We begin with a 69-residue helical minibinder, sitting against its target, thymidylate kinase from Eubacteriales.

The target sequence: MALIVIEGLDGSGKGTQAKLLYDYALSRGRARQVTFPDYDSPSSSLVKMYLKGDFGKEAGDVNAYAASAFYAVDRFASYRMKWKDDYASGVPIISDRYVTSNIVYQLSKLPKTEWKAFVSWLEDLEYEKFGLPRPDRVIYLDVPPKISQRLLTERYAGDTTKKDIHESDIHYLLHCRDCALYAAEHLNWTVLNCAEGDTLRSIEDIHHEIKEKLEDLL

The starting design: MASLFDQVLEIFKSNPEERGRRLRELARKNPGRYNYHLKRQFFFDLAERYGLANDADVLAAARELFSRR

Computed backbone of the complex, before any changes:
Amino acid sequence: MALIVIEGLDGSGKGTQAKLLYDYALSRGRARQVTFPDYDSPSSSLVKMYLKGDFGKEAGDVNAYAASAFYAVDRFASYRMKWKDDYASGVPIISDRYVTSNIVYQLSKLPKTEWKAFVSWLEDLEYEKFGLPRPDRVIYLDVPPKISQRLLTERYAGDTTKKDIHESDIHYLLHCRDCALYAAEHLNWTVLNCAEGDTLRSIEDIHHEIKEKLEDLL
Amino acid sequence: MASLFDQVLEIFKSNPEERGRRLRELARKNPGRYNYHLKRQFFFDLAERYGLANDADVLAAARELFSRR
């Protein structure tokens, strides 16, 4: 049985790669894809309130622990209601985000001296206390900063009124990448370099490497 | 009454021929109704989930929804 997590920042192609991996796994037998947050479920209500600013207009208006709890409750509900039986029966689960996203995005709210304690707390909460299964593999799709910056610029091209916000978004994403690389080192995530020189690797090339890294699980 | 969040979600779930038009119309009627950081995350999470992160109508709607004033 396998729980495989595809993780990455915006612009990394994680959704595309998760879908391709799911299709591959399904072609070989049973498979299930899950995606977080579960926006169609009432379990994500607090996540949606957080994202629309009901608790404050800035991400930092909700501390790392509280925001993590909103996402953790959504994951517990999804697991218990939707995919626990498939996982327990040996169906490979392909997850687009997971507990890993709390680490990547909520660590960014804390000074580095607190990162180890936060990760320990979060893993105890979601894995030990909530009983979510630990991933068998986490694939982190790493897009180097120069390429990430270019992709963000392209995503917001044509809106000159957002110039200062655009720089803030780039700084934030670079910081989240640092958090992700810290997590990858300390939690043994598999980091995939998504670039060749100054360009993104093709979707097919990345998919092929993901399959190679998962040969023992699928 | 459906929130703007629910309306965006329902439009992303609609068929491809209607989706672009409905997104652009919703965005035109609601300029600047999304705070950038967190609402942008929600919107592009949905776009990526449906394979539309670089879709022209999605990007046009995003510019309108996140536009200030």

Every structure and effect on binding here is a prediction model's best guess, and none has been measured.

The binder's third helix makes most of the contact. Its Leu38 and Phe42 rest against the target's Leu51, while Phe42, Asp45, Leu46 and Arg49 gather around the target's Tyr39. Arg40, Asp45 and Glu48 form salt bridges with the target's Asp169, Arg97 and Lys14, respectively. From helix 1, Phe5 leans on the target's Leu51 and Lys52.

Replacements are always in the binder, and each mutant is built on the best design so far, which we call the parent.

## Mutant 1

Our model estimates that Phe5→Glu with Ser67→Glu leaves binding about the same, so we keep the parent. Glu5 gives up the target's Leu51 but stays against its Lys52, and Glu67, in the tail, reaches its Lys162. The binder's Asp6 also gains a salt bridge to the target's Lys48. The new contacts may offset the lost hydrophobic one.

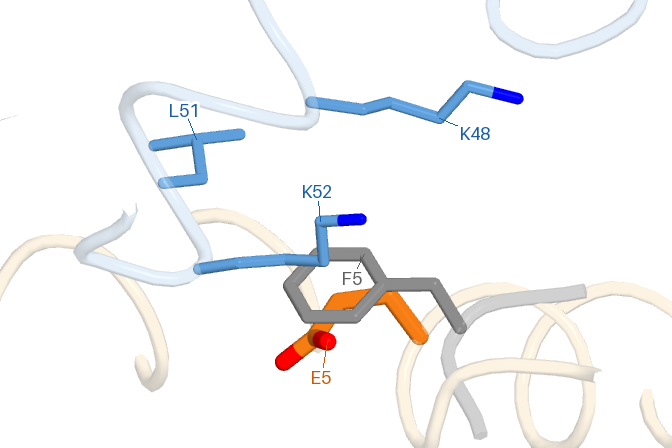
Phe5→Glu, with the old side chain in gray, the new one in orange, and the target's Lys48, Leu51 and Lys52 in blue. Throughout, dashed lines are the polar contacts of just the one model drawn; only those that persist from model to model count as bonds in the text.

## Mutant 2

Next we assess Asn35→Met, Phe42→Trp, Asp45→Glu and Glu48→Tyr, and predicted binding is weaker than the parent's. We get no reliable placement of the binder, so there are no new contacts to read. Loop residue 35 has no steady partner in the parent, but the other positions engage the target's Tyr39, Leu51, Arg97 and Lys14. Enlarging all three may crowd that face of helix 3.

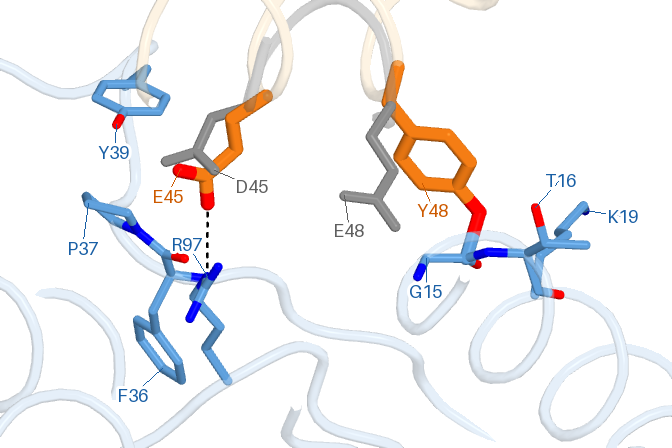
Glu48→Tyr and Asp45→Glu, near the target's Gly15, Tyr39 and Arg97.

## Mutant 3

His37→Arg with Arg49→Gln is predicted to favor complex formation, by a wide margin, and this becomes the parent. Early in helix 3, Arg37 keeps histidine's contact with the target's Tyr172, and adds a hydrogen bond to its Ser168 and a salt bridge to its Asp169. A long, positive side chain plausibly suits that acidic spot. Gln49 makes the same contacts as the arginine did, though this pair alone cannot tell us how to divide the credit.

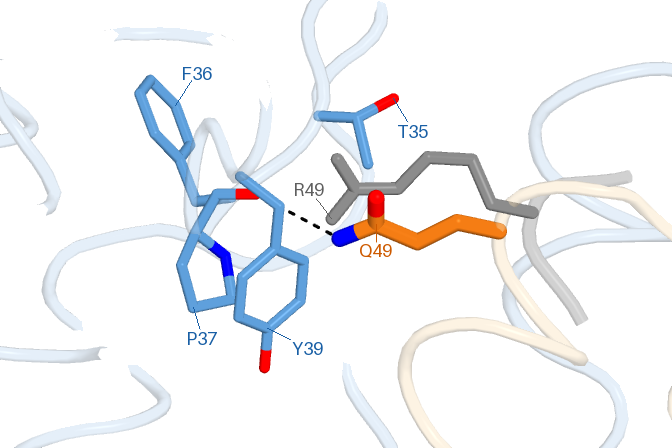
Arg49→Gln beside the target's Thr35, Phe36, Pro37 and Tyr39.

## Mutant 4

We examine Phe5→Met, Tyr36→Glu, Glu48→Pro and Phe66→Trp, and the computed result is a large loss relative to the parent. No trustworthy complex emerges. In the parent, Glu48 pairs with the target's Lys14 and hydrogen-bonds to its Gly13 backbone. A proline side chain can do neither and tends to break helices, which makes it a suspect, but the other three replacements may contribute.

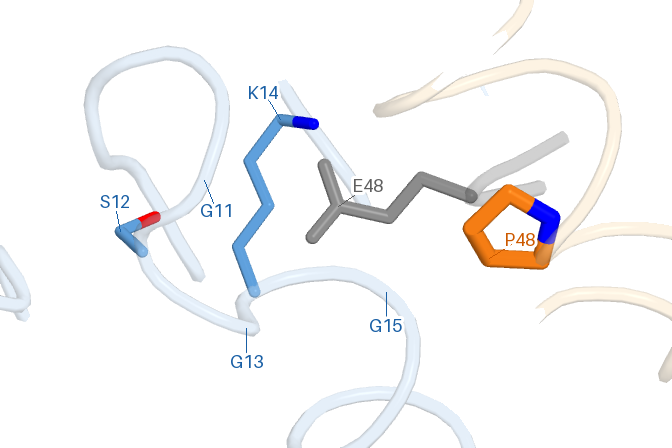
Glu48→Pro and the target's stretch from Gly11 to Gly15.

## Mutant 5

Our model estimates that Phe5→Leu with Arg40→Tyr diminishes binding. Leu5 touches the same target residues as phenylalanine. Tyr40 still lies against the target's Ile165, but the salt bridge to its Asp169 is gone. That lost charge pair is the likelier cause, and a new contact between the binder's Phe44 and the target's Tyr156 does not make up the difference.

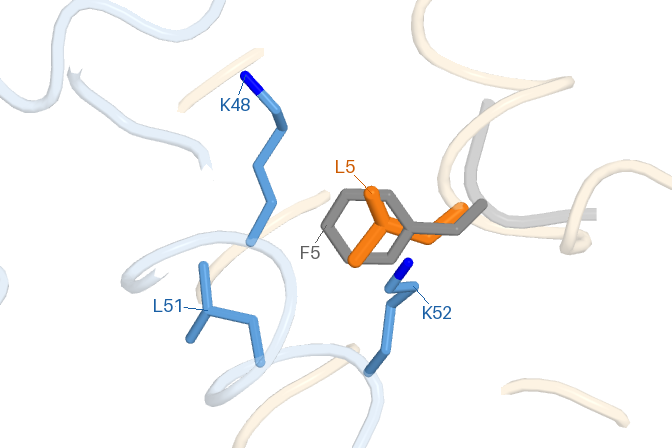
Phe5→Leu against the target's Lys48, Leu51 and Lys52.

## Mutant 6

Here the mutant is Gln49→Leu, Ala62→Ser, Phe66→Tyr and Ser67→Phe, and its modelled binding is far weaker than the parent's. Leu49 loses the hydrogen bond to the target's Pro37 backbone and the contact with its Tyr39, and only grazes its Thr35. Around the end of helix 4, Ser62 stays on the target's Tyr156, and Phe67 joins it as Tyr66 drifts off. Position 49 may need a polar tip, although it is not tested alone.

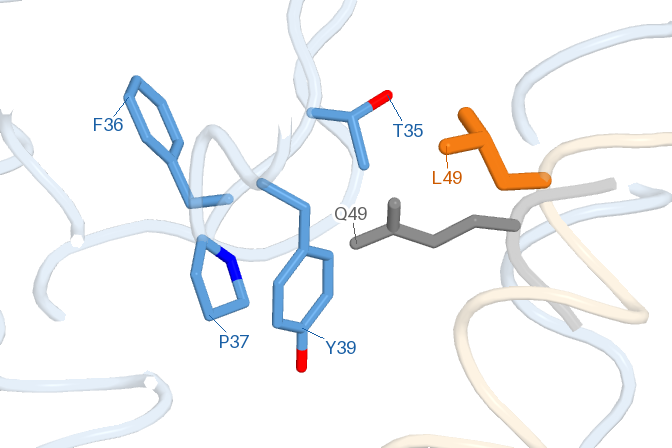
Gln49→Leu beside the target's Thr35, Pro37 and Tyr39.

## Mutant 7

Together, Phe44→Tyr, Glu48→Asp, Asn54→Ala and Leu59→Ile are expected to leave complex formation roughly unaffected, and the parent stays. Tyr44 settles against the target's Asp10 and Tyr156, and Asp48 keeps the salt bridge to its Lys14. Meanwhile, Ala54 loses the hydrogen bond to the target's Arg155, which Ile59 now hardly reaches. Gains and losses may be cancelling.

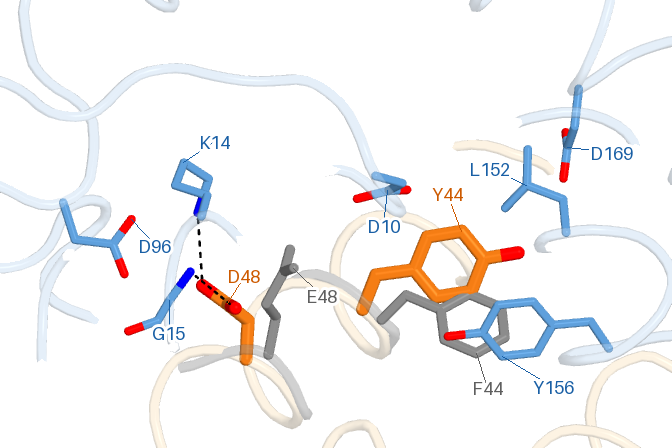
Glu48→Asp and Phe44→Tyr among the target's Asp10, Lys14, Gly15 and Tyr156.

## Mutant 8

For Phe5→Tyr, Arg37→Leu, Lys39→Trp and Glu48→Asn, the predicted result is a loss in binding. Leu37 retains the target's Tyr172 but cannot bond to its Ser168 or Asp169. Asn48 hydrogen-bonds to the target's Gly15 backbone but has no charge to pair with its Lys14. Tyr5 and Trp39 also make less contact around the target's Leu51 and Lys52, so the cost may be spread over several sites.

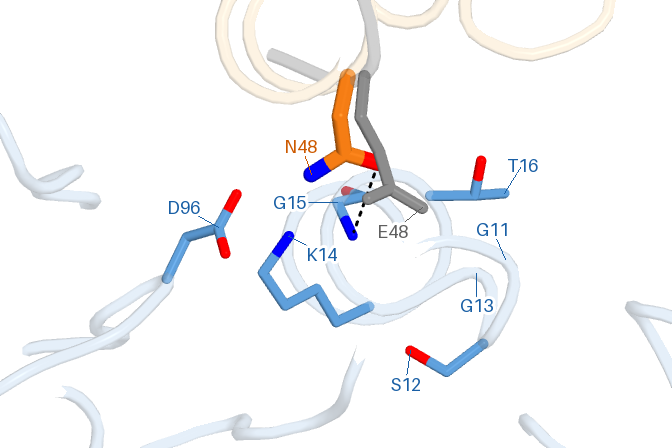
Glu48→Asn near the target's Gly13, Lys14, Gly15 and Asp96.

## Mutant 9

Our model estimates that Leu38→Val with Leu46→Ala sharply diminishes binding, and it cannot dock this mutant with any certainty. In the parent, Leu38 nestles among the target's Tyr50, Leu51 and Ala59, and Leu46 covers its Tyr39. Shortening both probably strips hydrophobic support from two points along helix 3.

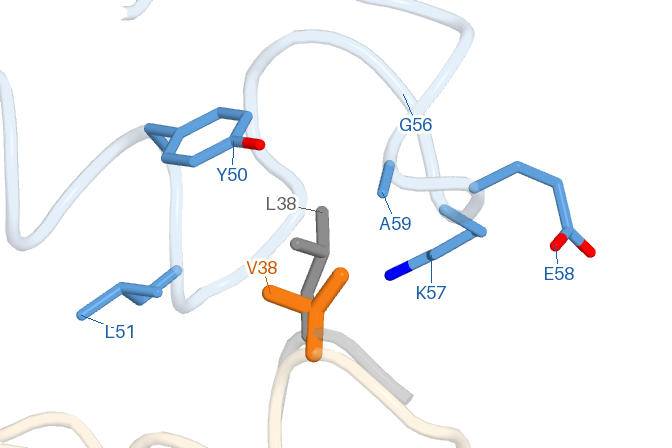
Leu38→Val facing the target's Tyr50, Leu51 and Ala59.

## Mutant 10

Now we assess Glu48→Asp alone, and predicted binding is stronger than the parent's, so we carry it forward. The salt bridge to the target's Lys14 survives, and the backbone hydrogen bond moves from its Gly13 to its Gly15. The shorter side chain may fit this glycine-rich stretch more comfortably, even with the like charge of the target's Asp96 nearby. In mutant 7, the accompanying replacements apparently mask this benefit.

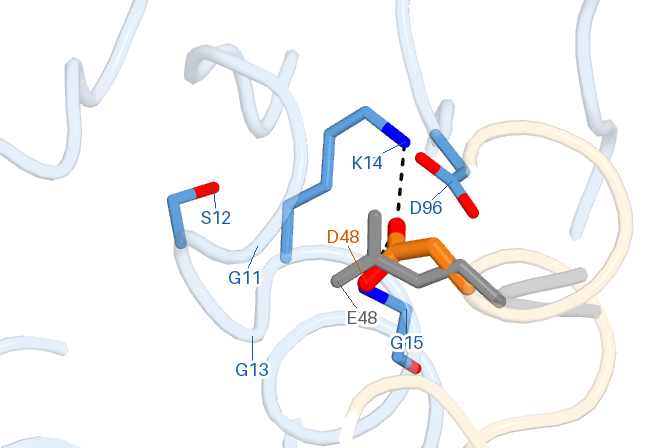
Glu48→Asp with the target's Gly13, Lys14, Gly15 and Asp96.

## Mutant 11

Asp48→Glu with Ser67→Glu is predicted to disfavor complex formation. Glu67 loses a faint contact with the target's Lys162. Glu48 keeps the salt bridge and actually lies more fully against the target's Lys14 and Gly15, so the contacts do not explain the loss. The direction does agree with the previous comparison of the two acids.

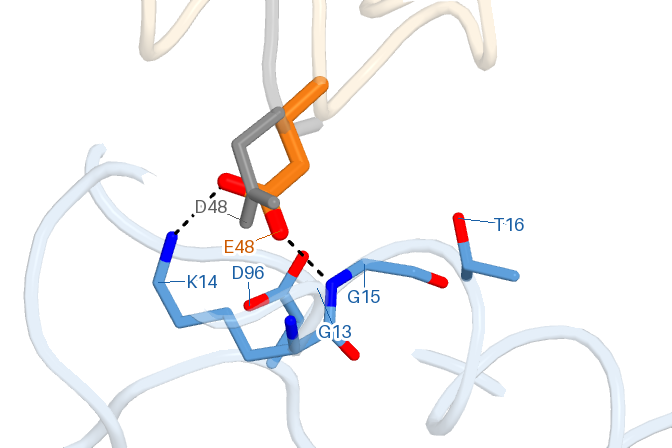
Asp48→Glu near the target's Lys14, Gly15 and Asp96.

## Mutant 12

We examine Leu9→His with Gln41→Phe, and the computed result is a gain, giving us a new parent. Both old side chains only skim the target. Now His9, on helix 1, lies against the target's Tyr39 and hydrogen-bonds to its Asp40, although the binder's Lys13 loses its salt bridge there. Phe41, on helix 3, fits against the target's Asp10, Leu51 and Tyr105. Both rings seem to fill underused space, and either could be responsible.

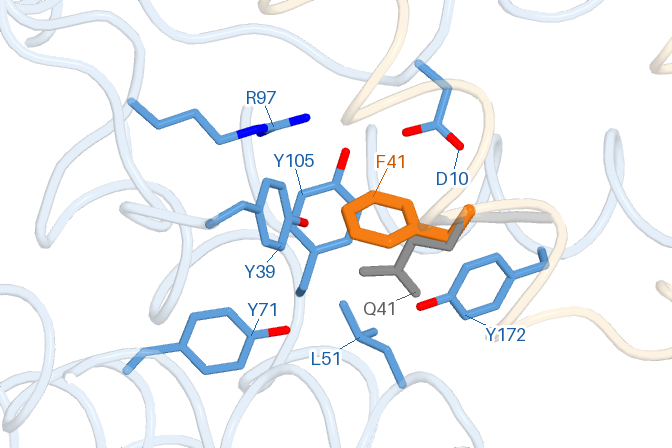
Gln41→Phe among the target's Asp10, Leu51, Tyr71 and Tyr105.

## Mutant 13

Our model estimates that Leu38→Val, by itself, greatly diminishes binding. Valine still touches the target's Leu51 and Ala59 but no longer reaches its Tyr50. The binder's Phe41 also shifts from the target's Leu51 and Tyr105 toward its Asp169, Tyr172 and Leu173, and the binder's Asp45 stops resting on the target's Tyr39. A side chain one carbon smaller, and branched closer to the backbone, appears to unsettle how the helix sits.

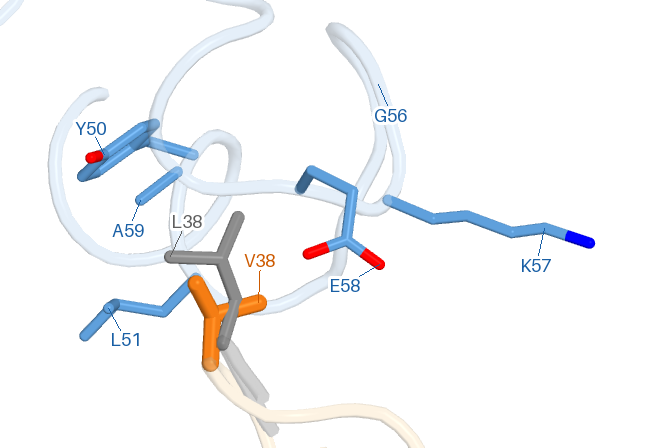
Leu38→Val with the target's Tyr50, Leu51 and Gly56 through Ala59.

## Mutant 14

This time we assess Phe5→Val with Gln49→His, and modelled binding is on par with the parent, which we keep. Val5 holds only the target's Lys52. His49 stays on the target's Tyr39 and trades backbone hydrogen bonds for one to its Asp40, which the binder's His9 relinquishes. The binder's Phe42 and Phe44 pick up extra packing, perhaps enough to compensate.

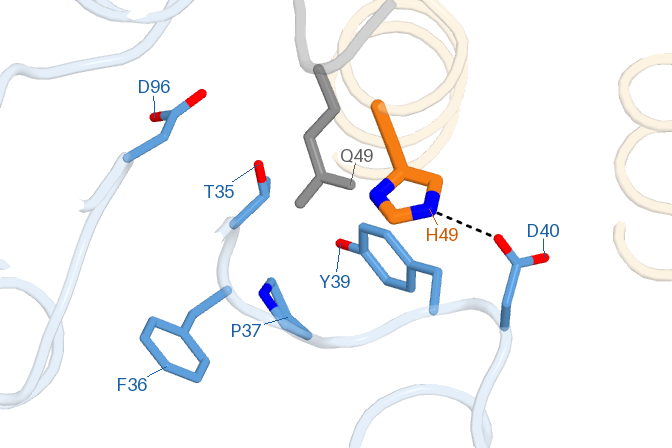
Gln49→His beside the target's Pro37, Tyr39 and Asp40.

## Mutant 15

Gln49→Arg is expected to disfavor complex formation. Both side chains touch the target's Thr35 and Tyr39 and bond to the backbone of its Phe36 and Pro37, so local contacts offer no explanation. Elsewhere, Lys13 regains its salt bridge, but Phe41 and Asp45 lose packing against the target's Leu51 and Tyr39, respectively. The larger arginine may nudge the helix, and the result suggests that glutamine contributes to the gain in mutant 3.

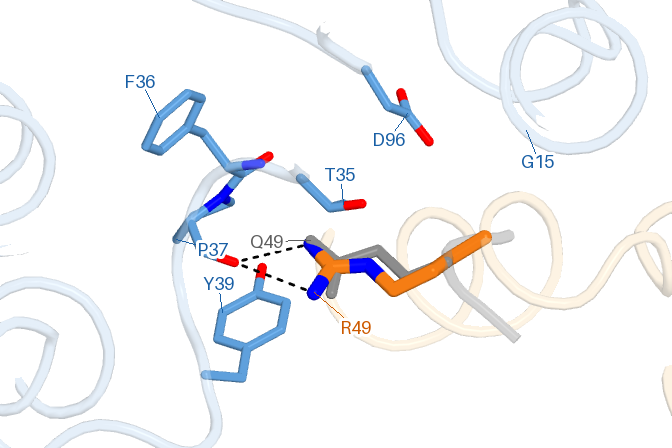
Gln49→Arg alongside the target's Thr35, Phe36, Pro37 and Tyr39.

## Mutant 16

For Gln49→Trp with Tyr50→Lys, the predicted result is a heavy loss in binding. Trp49 keeps only the target's Thr35, giving up its Tyr39 and the backbone hydrogen bonds, and Lys50 loses a light touch on the target's Asp40. The binder's Tyr36 also stops bonding to the target's Lys52 backbone. The bulky indole probably cannot present a donor where glutamine does, though the lysine may share the blame.

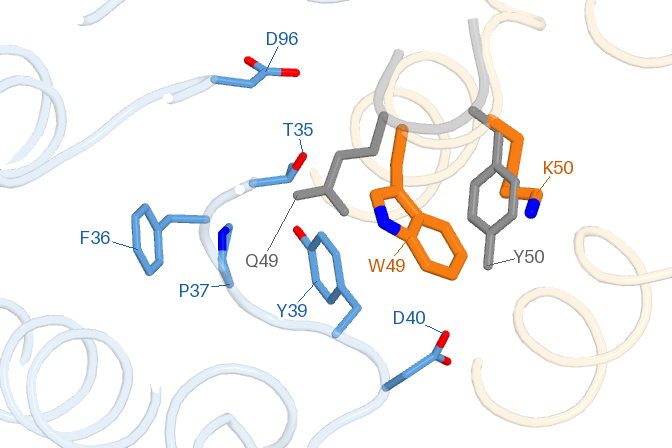
Gln49→Trp and Tyr50→Lys near the target's Thr35, Pro37, Tyr39 and Asp40.

## Mutant 17

Our model estimates that Lys13→Arg, Asp45→Lys, Gln49→Ile and Arg63→Tyr severely diminish binding, leaving no dependable structure to inspect. In the parent, Asp45 pairs with the target's Lys14 and Arg97 and hydrogen-bonds to its Tyr39. A lysine there would face two positive charges, and isoleucine would remove the polar tip at 49. Both are plausible causes, and neither is isolated.

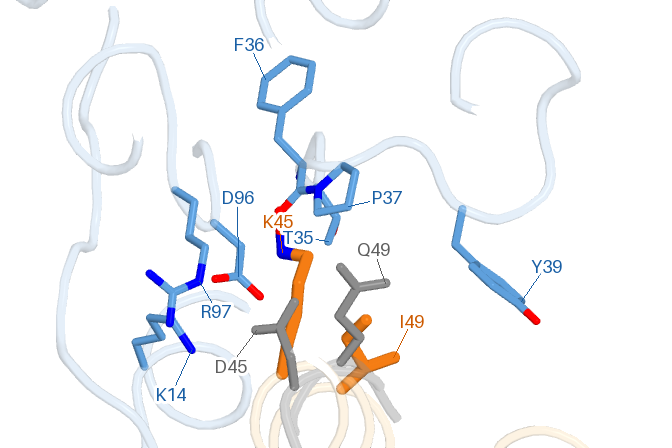
Asp45→Lys and Gln49→Ile with the target's Lys14, Pro37, Tyr39 and Arg97.

## Mutant 18

Here we assess Lys29→Asp, Asp48→Ser, Ala56→Pro and Arg63→Ala, and predicted binding is stronger than the parent's, so all four are kept. Ser48 gives up the salt bridge to the target's Lys14 and just brushes its Gly15, but it also escapes repulsion from its Asp96. Asp29 in helix 2 and Pro56 in helix 4 make no lasting contact. Ala63 stays on the target's Tyr156, now joined by the binder's Phe44 and Phe66, while Phe41 and Gln49 each shed some contact. Less repulsion or closer packing could explain the gain, but we cannot separate them.

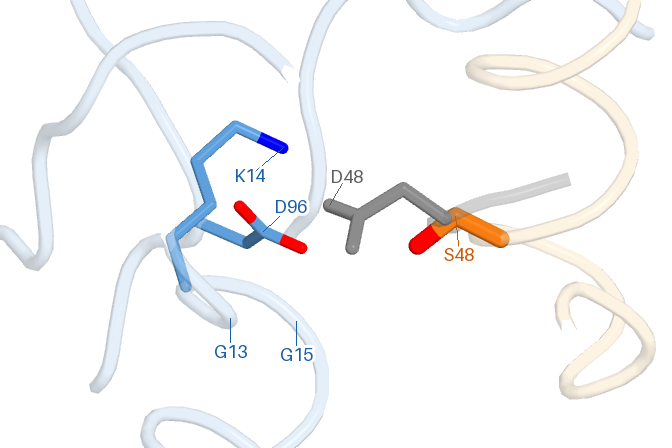
Asp48→Ser near the target's Gly13, Lys14, Gly15 and Asp96.

## What this target wants

That last mutant is our best design, predicted to bind far better than the start, with a confidently modelled interface. It carries Leu9→His, Lys29→Asp, His37→Arg, Gln41→Phe, Glu48→Ser, Arg49→Gln, Ala56→Pro and Arg63→Ala.

Its sequence: MASLFDQVHEIFKSNPEERGRRLRELARDNPGRYNYRLKRFFFFDLASQYGLANDPDVLAAAAELFSRR

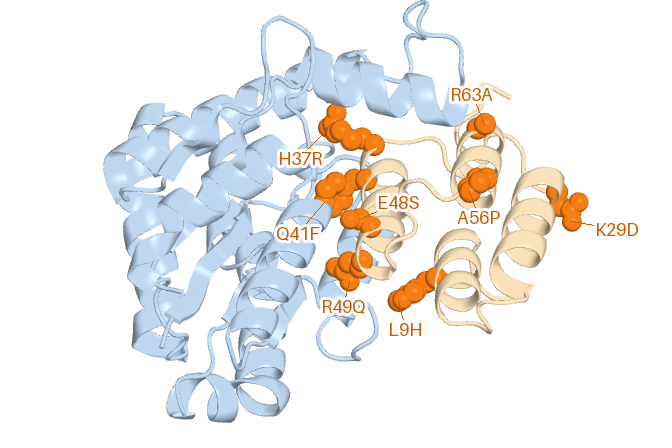
The final complex, with the target in pale blue, the binder in pale orange, and side chains that differ from the start as orange spheres.

The predictions favor an interface carried by helix 3, with Leu38, Phe41, Phe42 and Leu46 forming a hydrophobic face over the target's Leu51 and Tyr39. Around it they favor matched charges: arginines at 37 and 40 near the target's Asp169, and aspartate at 45 by its Lys14 and Arg97. His9 adds a hydrogen bond to the target's Asp40, and helix 4 covers its Tyr156. Much of this we infer from replacements made in groups.

The cleanest comparisons favor leucine over valine at 38, glutamine over arginine at 49, and aspartate over glutamate at 48. Serine also serves at 48 in the best design, so a short polar side chain may matter more there than charge. Position 5 seems comparatively forgiving.

The predictions argue most directly against shortening Leu38. With less certainty, they also discourage a hydrophobic or bulky residue at 49, a positive charge at 45, proline or tyrosine at 48, and removing either arginine beside the target's Asp169.